The target is redox-active disulfide protein 2, from bacteria.

Target sequence: MKIAVYGPGCANCRRLEQQTRDALTSIGLEAEVTKVEDVVAIAEAGIMRTPALGIDGKLVLQGRVPGAHELATIIAKVRDGVR

Starting minibinder sequence: SKEKAAMALMSKKDVREYKRIKRVVKAPARKILKKYPNGGSPAQRAKVVKAIEREARRVAKANPEFDPENVLMTLAVVFVMMLAAGGEHYHDND

The predicted pose of the binder on its target:
């Protein structure tokens, strides 16, 4: 599983990254977490609001920072093949 | 389209703000595209990003009702859409 956190390094972008890592820990899942901070690259990915989260190349949220519980639910659904 | 798919993940309030910002960032996006007609070379990428950030700050200052980060991202999106449409020939059908 590959997770991408999109955003130009703002406080909310850093918060989404941390909440994502906490969610992975809470469900015992190891995943590659990368950051995309270049605003042109973010726009090229079709993202209109930061921070945003992509899982295995699919945009799953943008413009908000869910709590670690909600993120764990989102991530677990992708792991288990629930869309 | 990528635009429609992304808007489906946004609140109605955020979609309305996006559309309003889109109208005010078209001219700044065209200005940058005139300076970098193909979006700039790979070597110019940092300069293009800084130009987008600079114009977004100016637009955000002139339009304080909008979230400055949303102005930045919308300007970047409009710039990318203009590149995909063949440069300065982007037409807003909204």
């Amino acid at each position: 599983m590959k997770i991408a956190v999109y955003g130009p390094g703002c406080a909310n972008c850093r918060r989404l990254e941390q909440q994502t890592r906490d969610a992975l820990t809470s469900i015992g899942l190891e995943a590659e977490v990368t950051k995309v901070e270049d605003v042109v690259a973010i726009a090229e990915a079709g993202i209109m609001r930061t921070p945003a989260l992509g899982i295995d190349g699919k945009l799953v949220l943008q413009g908000r920072v869910p709590g670690a519980h909600e993120l764990a639910t989102i991530i677990a659904k992708v792991r288990d093949g629930v869309r | 389209s990528k635009e429609k798919a992304a808007m489906a993940l946004m609140s109605k309030k955020d979609v309305r703000e996006y559309k309003r910002i889109k109208r005010v960032v078209k001219a700044p996006a065209r200005k940058i595209l005139k300076k970098y007609p193909n979006g700039g070379s790979p070597a110019q990428r940092a300069k293009v990003v800084k130009a987008i950030e600079r114009e977004a700050r100016r637009v955000a200052k002139a339009n304080p009702e909008f979230d400055p980060e949303n102005v930045l991202m919308t300007l970047a999106v409009v710039f990318v859409m203009m590149l995909a449409a063949g440069g300065e020939h982007y037409h807003d059908n909204d």

All structures here, and all verdicts on whether an edit strengthens, weakens or preserves binding, are computed rather than measured.

## Design 1: I52M

Binder I52, in helix 3, only grazes target V39 and V40. What does I52M do?

Result: The edit is predicted to be harmless, and the starting design remains the baseline. Methionine rests against V40 and binder V49 gains target V39, but binder L72 loses it, so the changes may cancel.

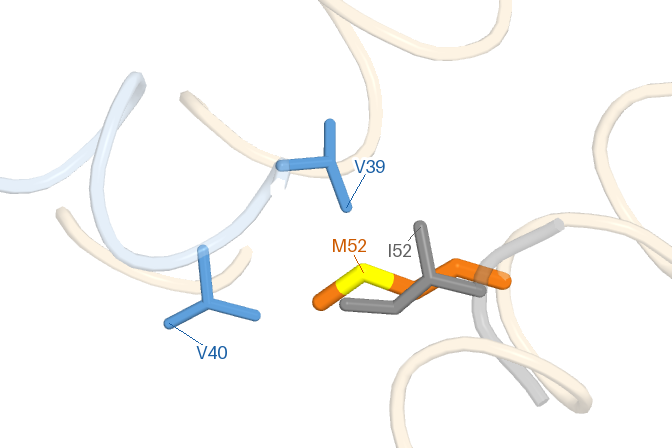
I52M beside target V39 and V40, with the old side chain gray, the new one orange and target residues blue. The close-ups each come from a single predicted structure, whose polar contacts are dashed; the discussion ignores those that don't recur across predictions.

## Design 2: R45F

Binder R45, in helix 3, forms salt bridges with target D38 and E44 and leans on V40. How does R45F fare?

Result: Predicted affinity is lower, so R45 stays. Phenylalanine touches D38 and V40, but a large nonpolar ring probably suits this acidic patch poorly.

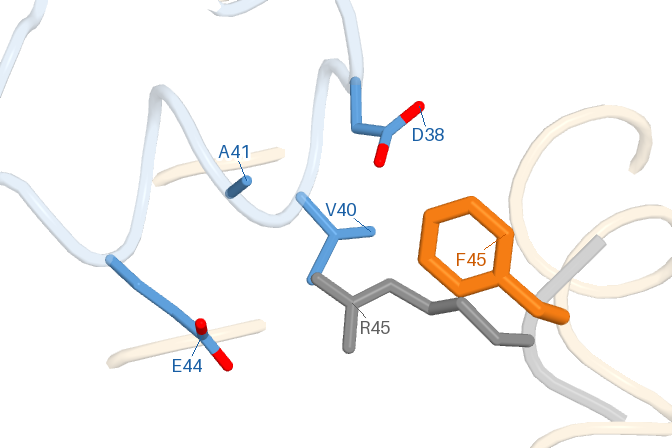
R45F with target D38, V40 and E44.

## Design 3: V77S

Binder V77, in helix 4, sits against target A43 and M48. What follows from V77S?

Result: Predicted affinity is about the same, and the baseline stands. Serine hydrogen-bonds to the backbone of target I47, perhaps offsetting the lost nonpolar contacts.

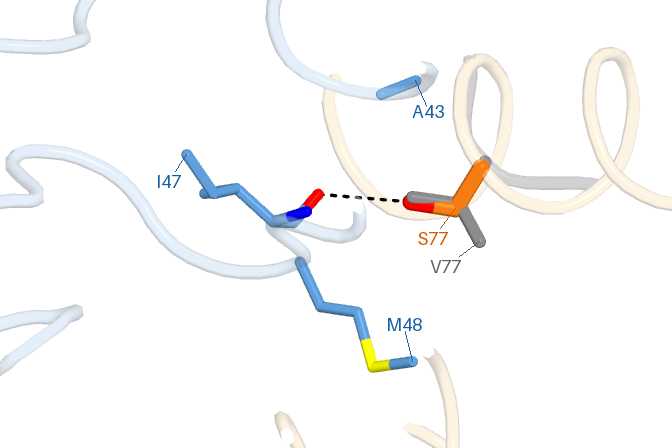
V77S with target A43, I47 and M48.

## Design 4: N70F

Binder N70, in helix 4, lies along target R49 and hydrogen-bonds to it. What does N70F change?

Result: The edit is predicted to be harmless and is not adopted. The ring also lies along R49, which gains a salt bridge to binder D67 but loses its bonds to binder D14 and E17, seemingly an even trade.

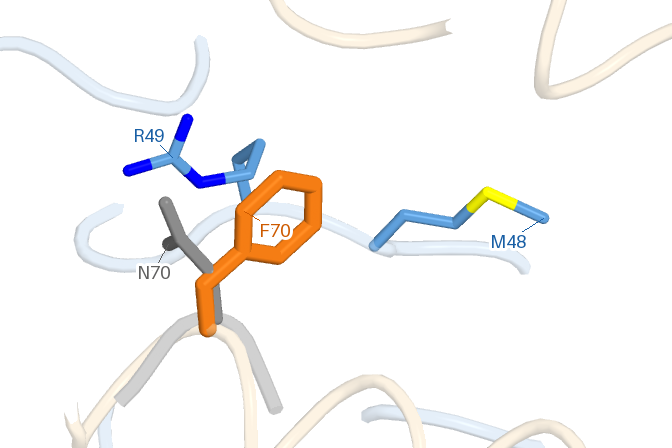
N70F with target M48 and R49.

## Design 5: R45K+N70F

Binder R45 pairs with target D38 and E44, while binder N70 bonds to target R49. How does R45K+N70F compare?

Result: This is a comparable predicted binder, so neither edit is kept. K45 makes no lasting target contact, while F70 touches target M48 and R49. The arginine's salt bridges appear dispensable, at least in this pairing.

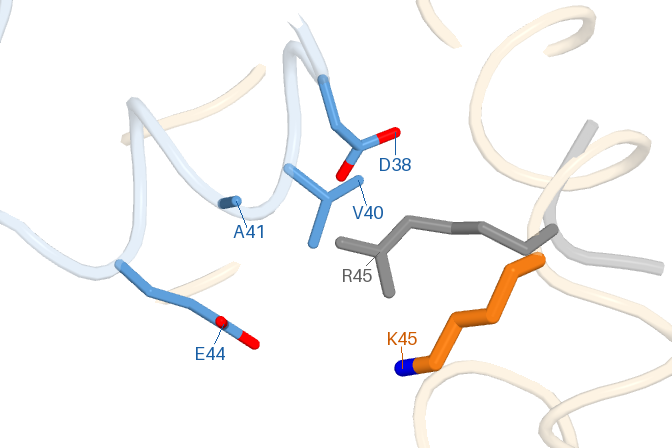
R45K with target D38, V40 and E44.

## Design 6: M10P

Binder M10, in the loop after helix 1, contacts target M48, R49 and Q62. What is the effect of M10P?

Result: This is a better predicted binder and becomes the baseline. Proline keeps only M48, and binder K2 and E3 lose contacts. However, binder M7 now reaches target L61 and R64 and forms a backbone-to-backbone hydrogen bond with Q62. Proline restricts the backbone, which may settle the preceding residues against this target strand.

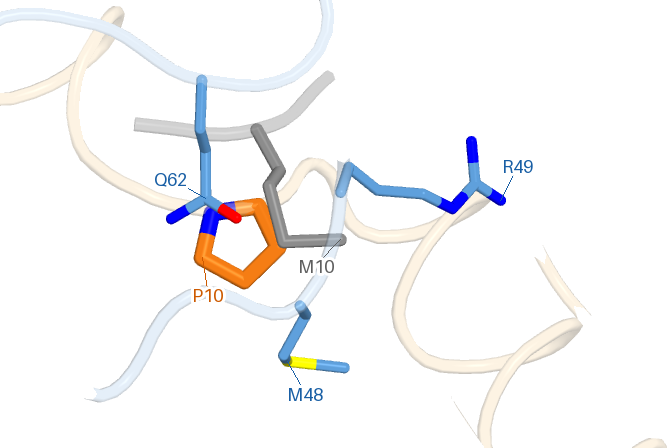
M10P with target M48, R49 and Q62.

## Design 7: L9F

In the new baseline, binder loop residue L9 just brushes target Q62. What happens with L9F?

Result: The edit is predicted to be harmful, so L9 stays. Phenylalanine reaches target M48, but binder M7 loses its backbone bond to Q62 and its contacts with target R64 and I74. The ring may displace its neighbours.

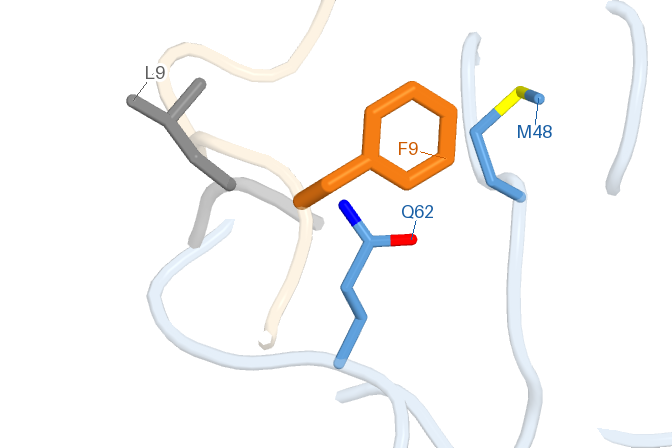
L9F with target M48 and Q62.

## Design 8: V49M

Binder V49, in helix 3, lies at the fringe of target D38, V39 and V40. How does V49M fare?

Result: It gives a poorer predicted binder and is dropped. Methionine contacts all three more fully, while binder R45 loses its salt bridge to target E44. Crowding is possible, though that bridge alone is a doubtful explanation given design 5.

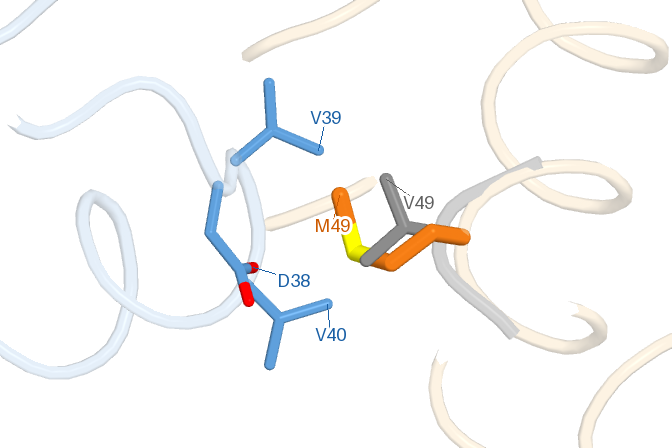
V49M with target D38, V39 and V40.

## Design 9: L72Y

Binder L72, in helix 4, nestles against target P8 and V39. What does L72Y do?

Result: Predicted affinity holds level, and L72 is retained. Tyrosine keeps both contacts, suggesting room for a ring. Binder T74 gains a hydrogen bond to target R49, while binder E69 loses one to target T50.

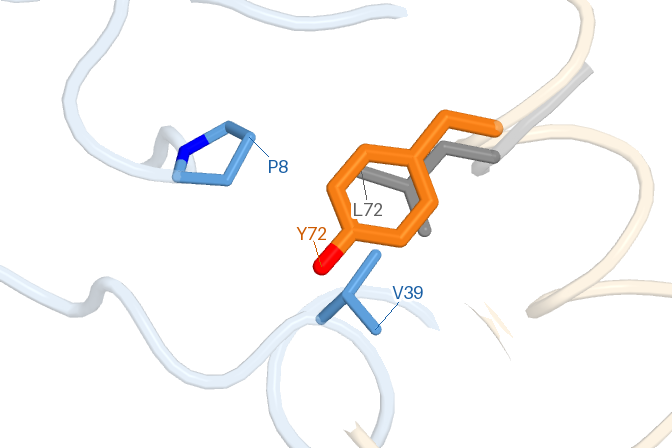
L72Y with target P8 and V39.

## Design 10: R45Y

Binder R45 still bridges target D38 and E44 beside V40. What comes of R45Y?

Result: Predicted affinity is lower, and the baseline stands. Tyrosine touches V40 and hydrogen-bonds to D38, but the salt bridges go, and binder M7 loses target L61, Q62 and R64. Even with a hydroxyl, a large ring seems ill suited here.

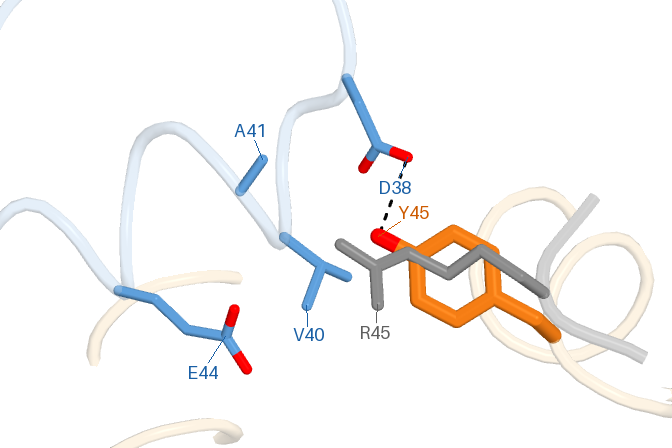
R45Y with target D38, V40 and E44.

## Design 11: R45V+V77L

Binder R45 engages target D38, V40 and E44, and binder V77 now touches only target A43. How does R45V+V77L compare?

Result: This is a far poorer predicted binder, and both edits are discarded. The complex cannot be modelled reliably, so contacts offer no explanation and neither edit can be singled out.

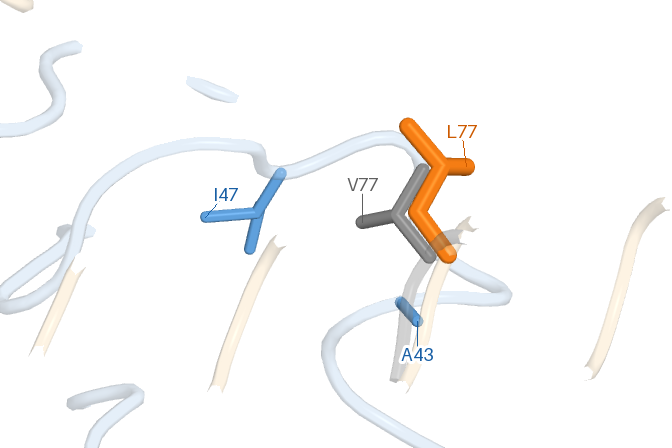
V77L, with the variant laid onto the earlier design's pose, near target A43 and I47.

## Design 12: L9I

Binder L9 has only its glancing contact with target Q62. What does L9I change?

Result: The edit is predicted to be harmless but is not carried forward. Isoleucine finds no consistent target partner, so this position probably need not touch the target.

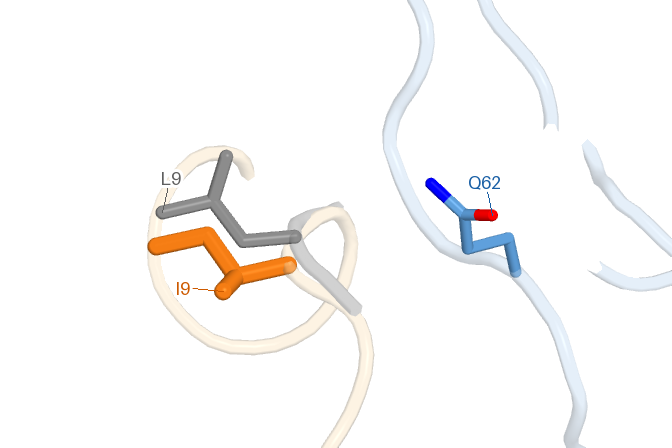
L9I near target Q62.

## Design 13: R45H

Binder R45 lies over target V40, paired with D38 and E44. What is the effect of R45H?

Result: Predicted affinity is essentially unchanged, and R45 remains. Histidine contacts D38 and V40 and hydrogen-bonds to D38, as tyrosine does. Those contacts cannot explain the difference, but a smaller, more polar ring may be easier to accommodate.

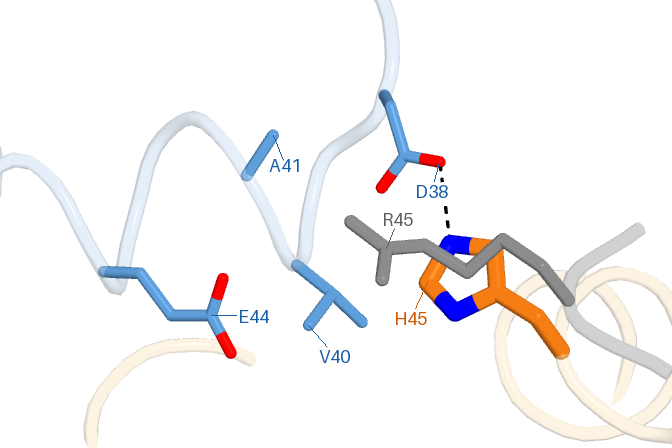
R45H with target D38, V40 and E44.

## Design 14: D14E

Binder D14, in helix 2, rests against target R49 and forms a salt bridge with it. What follows from D14E?

Result: The edit is predicted to be harmful and is set aside. Only a hydrogen bond from the binder's backbone links E14 to R49. The extra methylene probably carries the charge out of position.

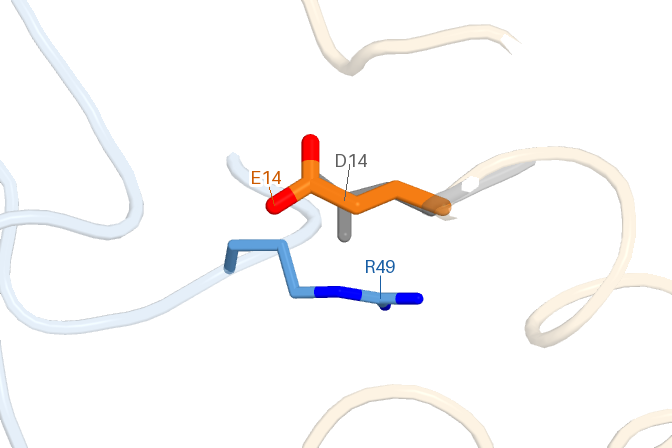
D14E with target R49.

## Design 15: A8Y+P10D

Binder A8, in helix 1, touches target L59 and V60, and its backbone bonds to Q62. Binder P10 touches target M48. How does A8Y+P10D fare?

Result: Predicted affinity is lower, so neither edit is kept. Y8 contacts L59 and Q62 and hydrogen-bonds to the L59 backbone, while D10 has no stable partner. Binder M7 loses its bond to Q62 and its contact with target I74. Either edit could be responsible.

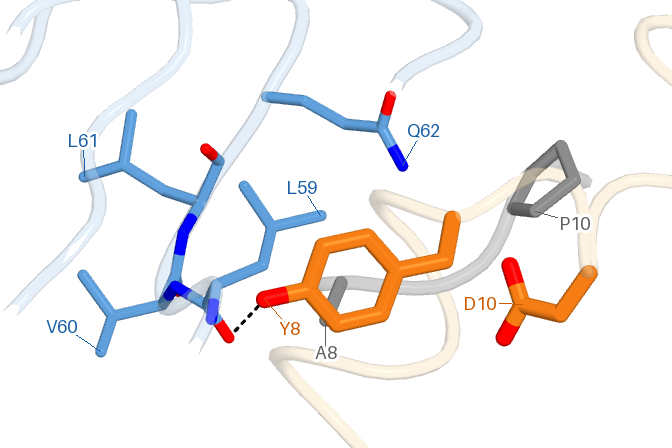
A8Y+P10D, with the old binder laid onto the new pose, near target L59, V60, L61 and Q62.

## Design 16: P10S

Binder P10 sits against target M48. What does P10S do by itself?

Result: It yields a poorer predicted binder, so proline stays. Serine makes no persistent contact, and binder M7 loses target L61, Q62 and I74. This supports the idea that proline's rigidity positions the nearby backbone.

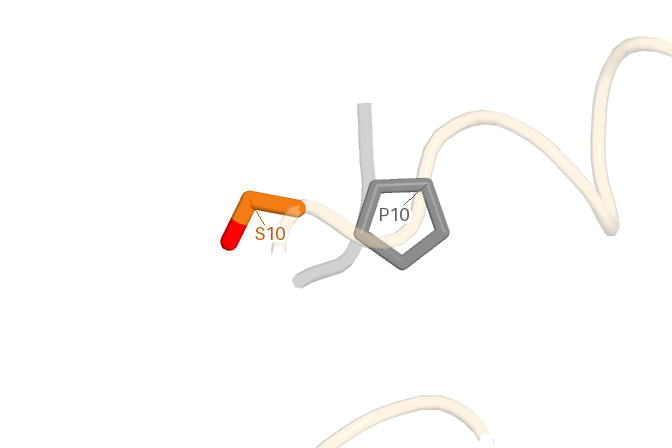
P10S, with the old binder laid onto the new pose and no target residue close enough to draw.

## Design 17: N70F

Binder N70 still touches and hydrogen-bonds to target R49. What does N70F do with P10 present?

Result: The edit is predicted to be helpful and joins the baseline. The ring contacts both target M48 and R49, and binder D67 gains a salt bridge to R49 as binder E17 loses one. Unlike in designs 4 and 5, binder D14 keeps its hold on R49, which may let the added nonpolar contact pay off.

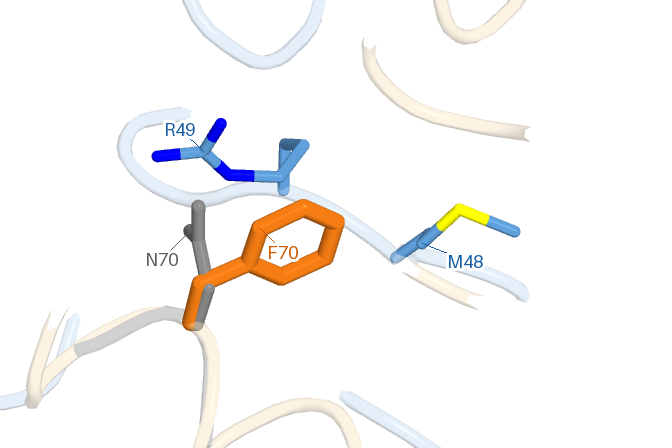
N70F with target M48 and R49.

## Design 18: M73I+V77N

In helix 4, binder M73 contacts target V39, I42 and T50, and binder V77 contacts target A43. How does M73I+V77N compare?

Result: Predicted affinity is higher, and both edits are kept. I73 trades V39 for target M48 while retaining I42 and T50. N77 keeps A43 and hydrogen-bonds to the backbone of target I47. Closer packing and the added bond may both contribute, but neither edit is tested alone.

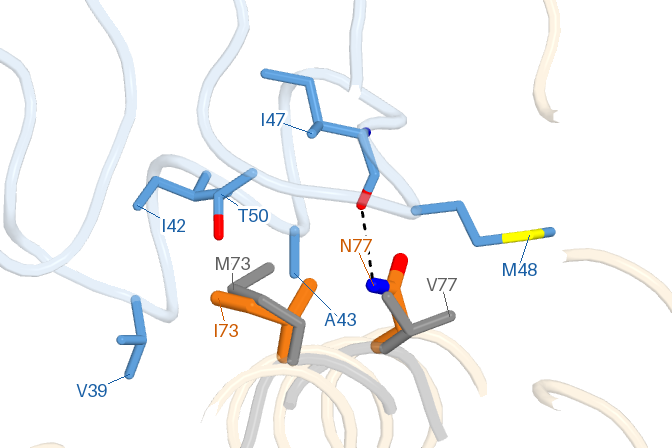
M73I+V77N with target V39, I42, A43, I47, M48 and T50.

## What this target wants

The best design carries M10P+N70F+M73I+V77N and is a far better predicted binder than the start.

Final sequence: SKEKAAMALPSKKDVREYKRIKRVVKAPARKILKKYPNGGSPAQRAKVVKAIEREARRVAKANPEFDPEFVLITLANVFVMMLAAGGEHYHDND

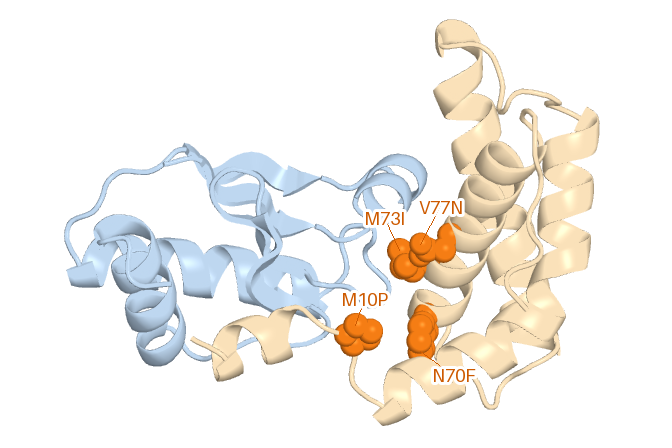
The whole final complex, with the target pale blue, the binder pale orange and side chains that differ from the start as orange spheres.

The predictions favor nonpolar cover for target M48, supplied by binder P10, V15, Y18, F70 and I73. Beside it, target R49 is met by the ring of F70 and the short acidic side chains of binder D14 and D67. Proline is preferred at binder position 10, apparently helping M7 and A8 hold their backbone bonds to target Q62.

Along helix 4, the favored design sets nonpolar L72, I73, A76 and V80 against the target surface around P8, V39, I42 and A43, with polar N77 reaching the target's I47 backbone. At binder position 45, facing target D38 and E44, arginine or histidine serves, as does lysine alongside F70.

The predictions disfavor phenylalanine or tyrosine at binder position 45, phenylalanine at 9, serine at 10, glutamate at 14 and methionine at 49, as well as A8Y+P10D and especially R45V+V77L. A new contact tends not to help when neighbouring residues lose theirs, so judge each edit across the whole interface.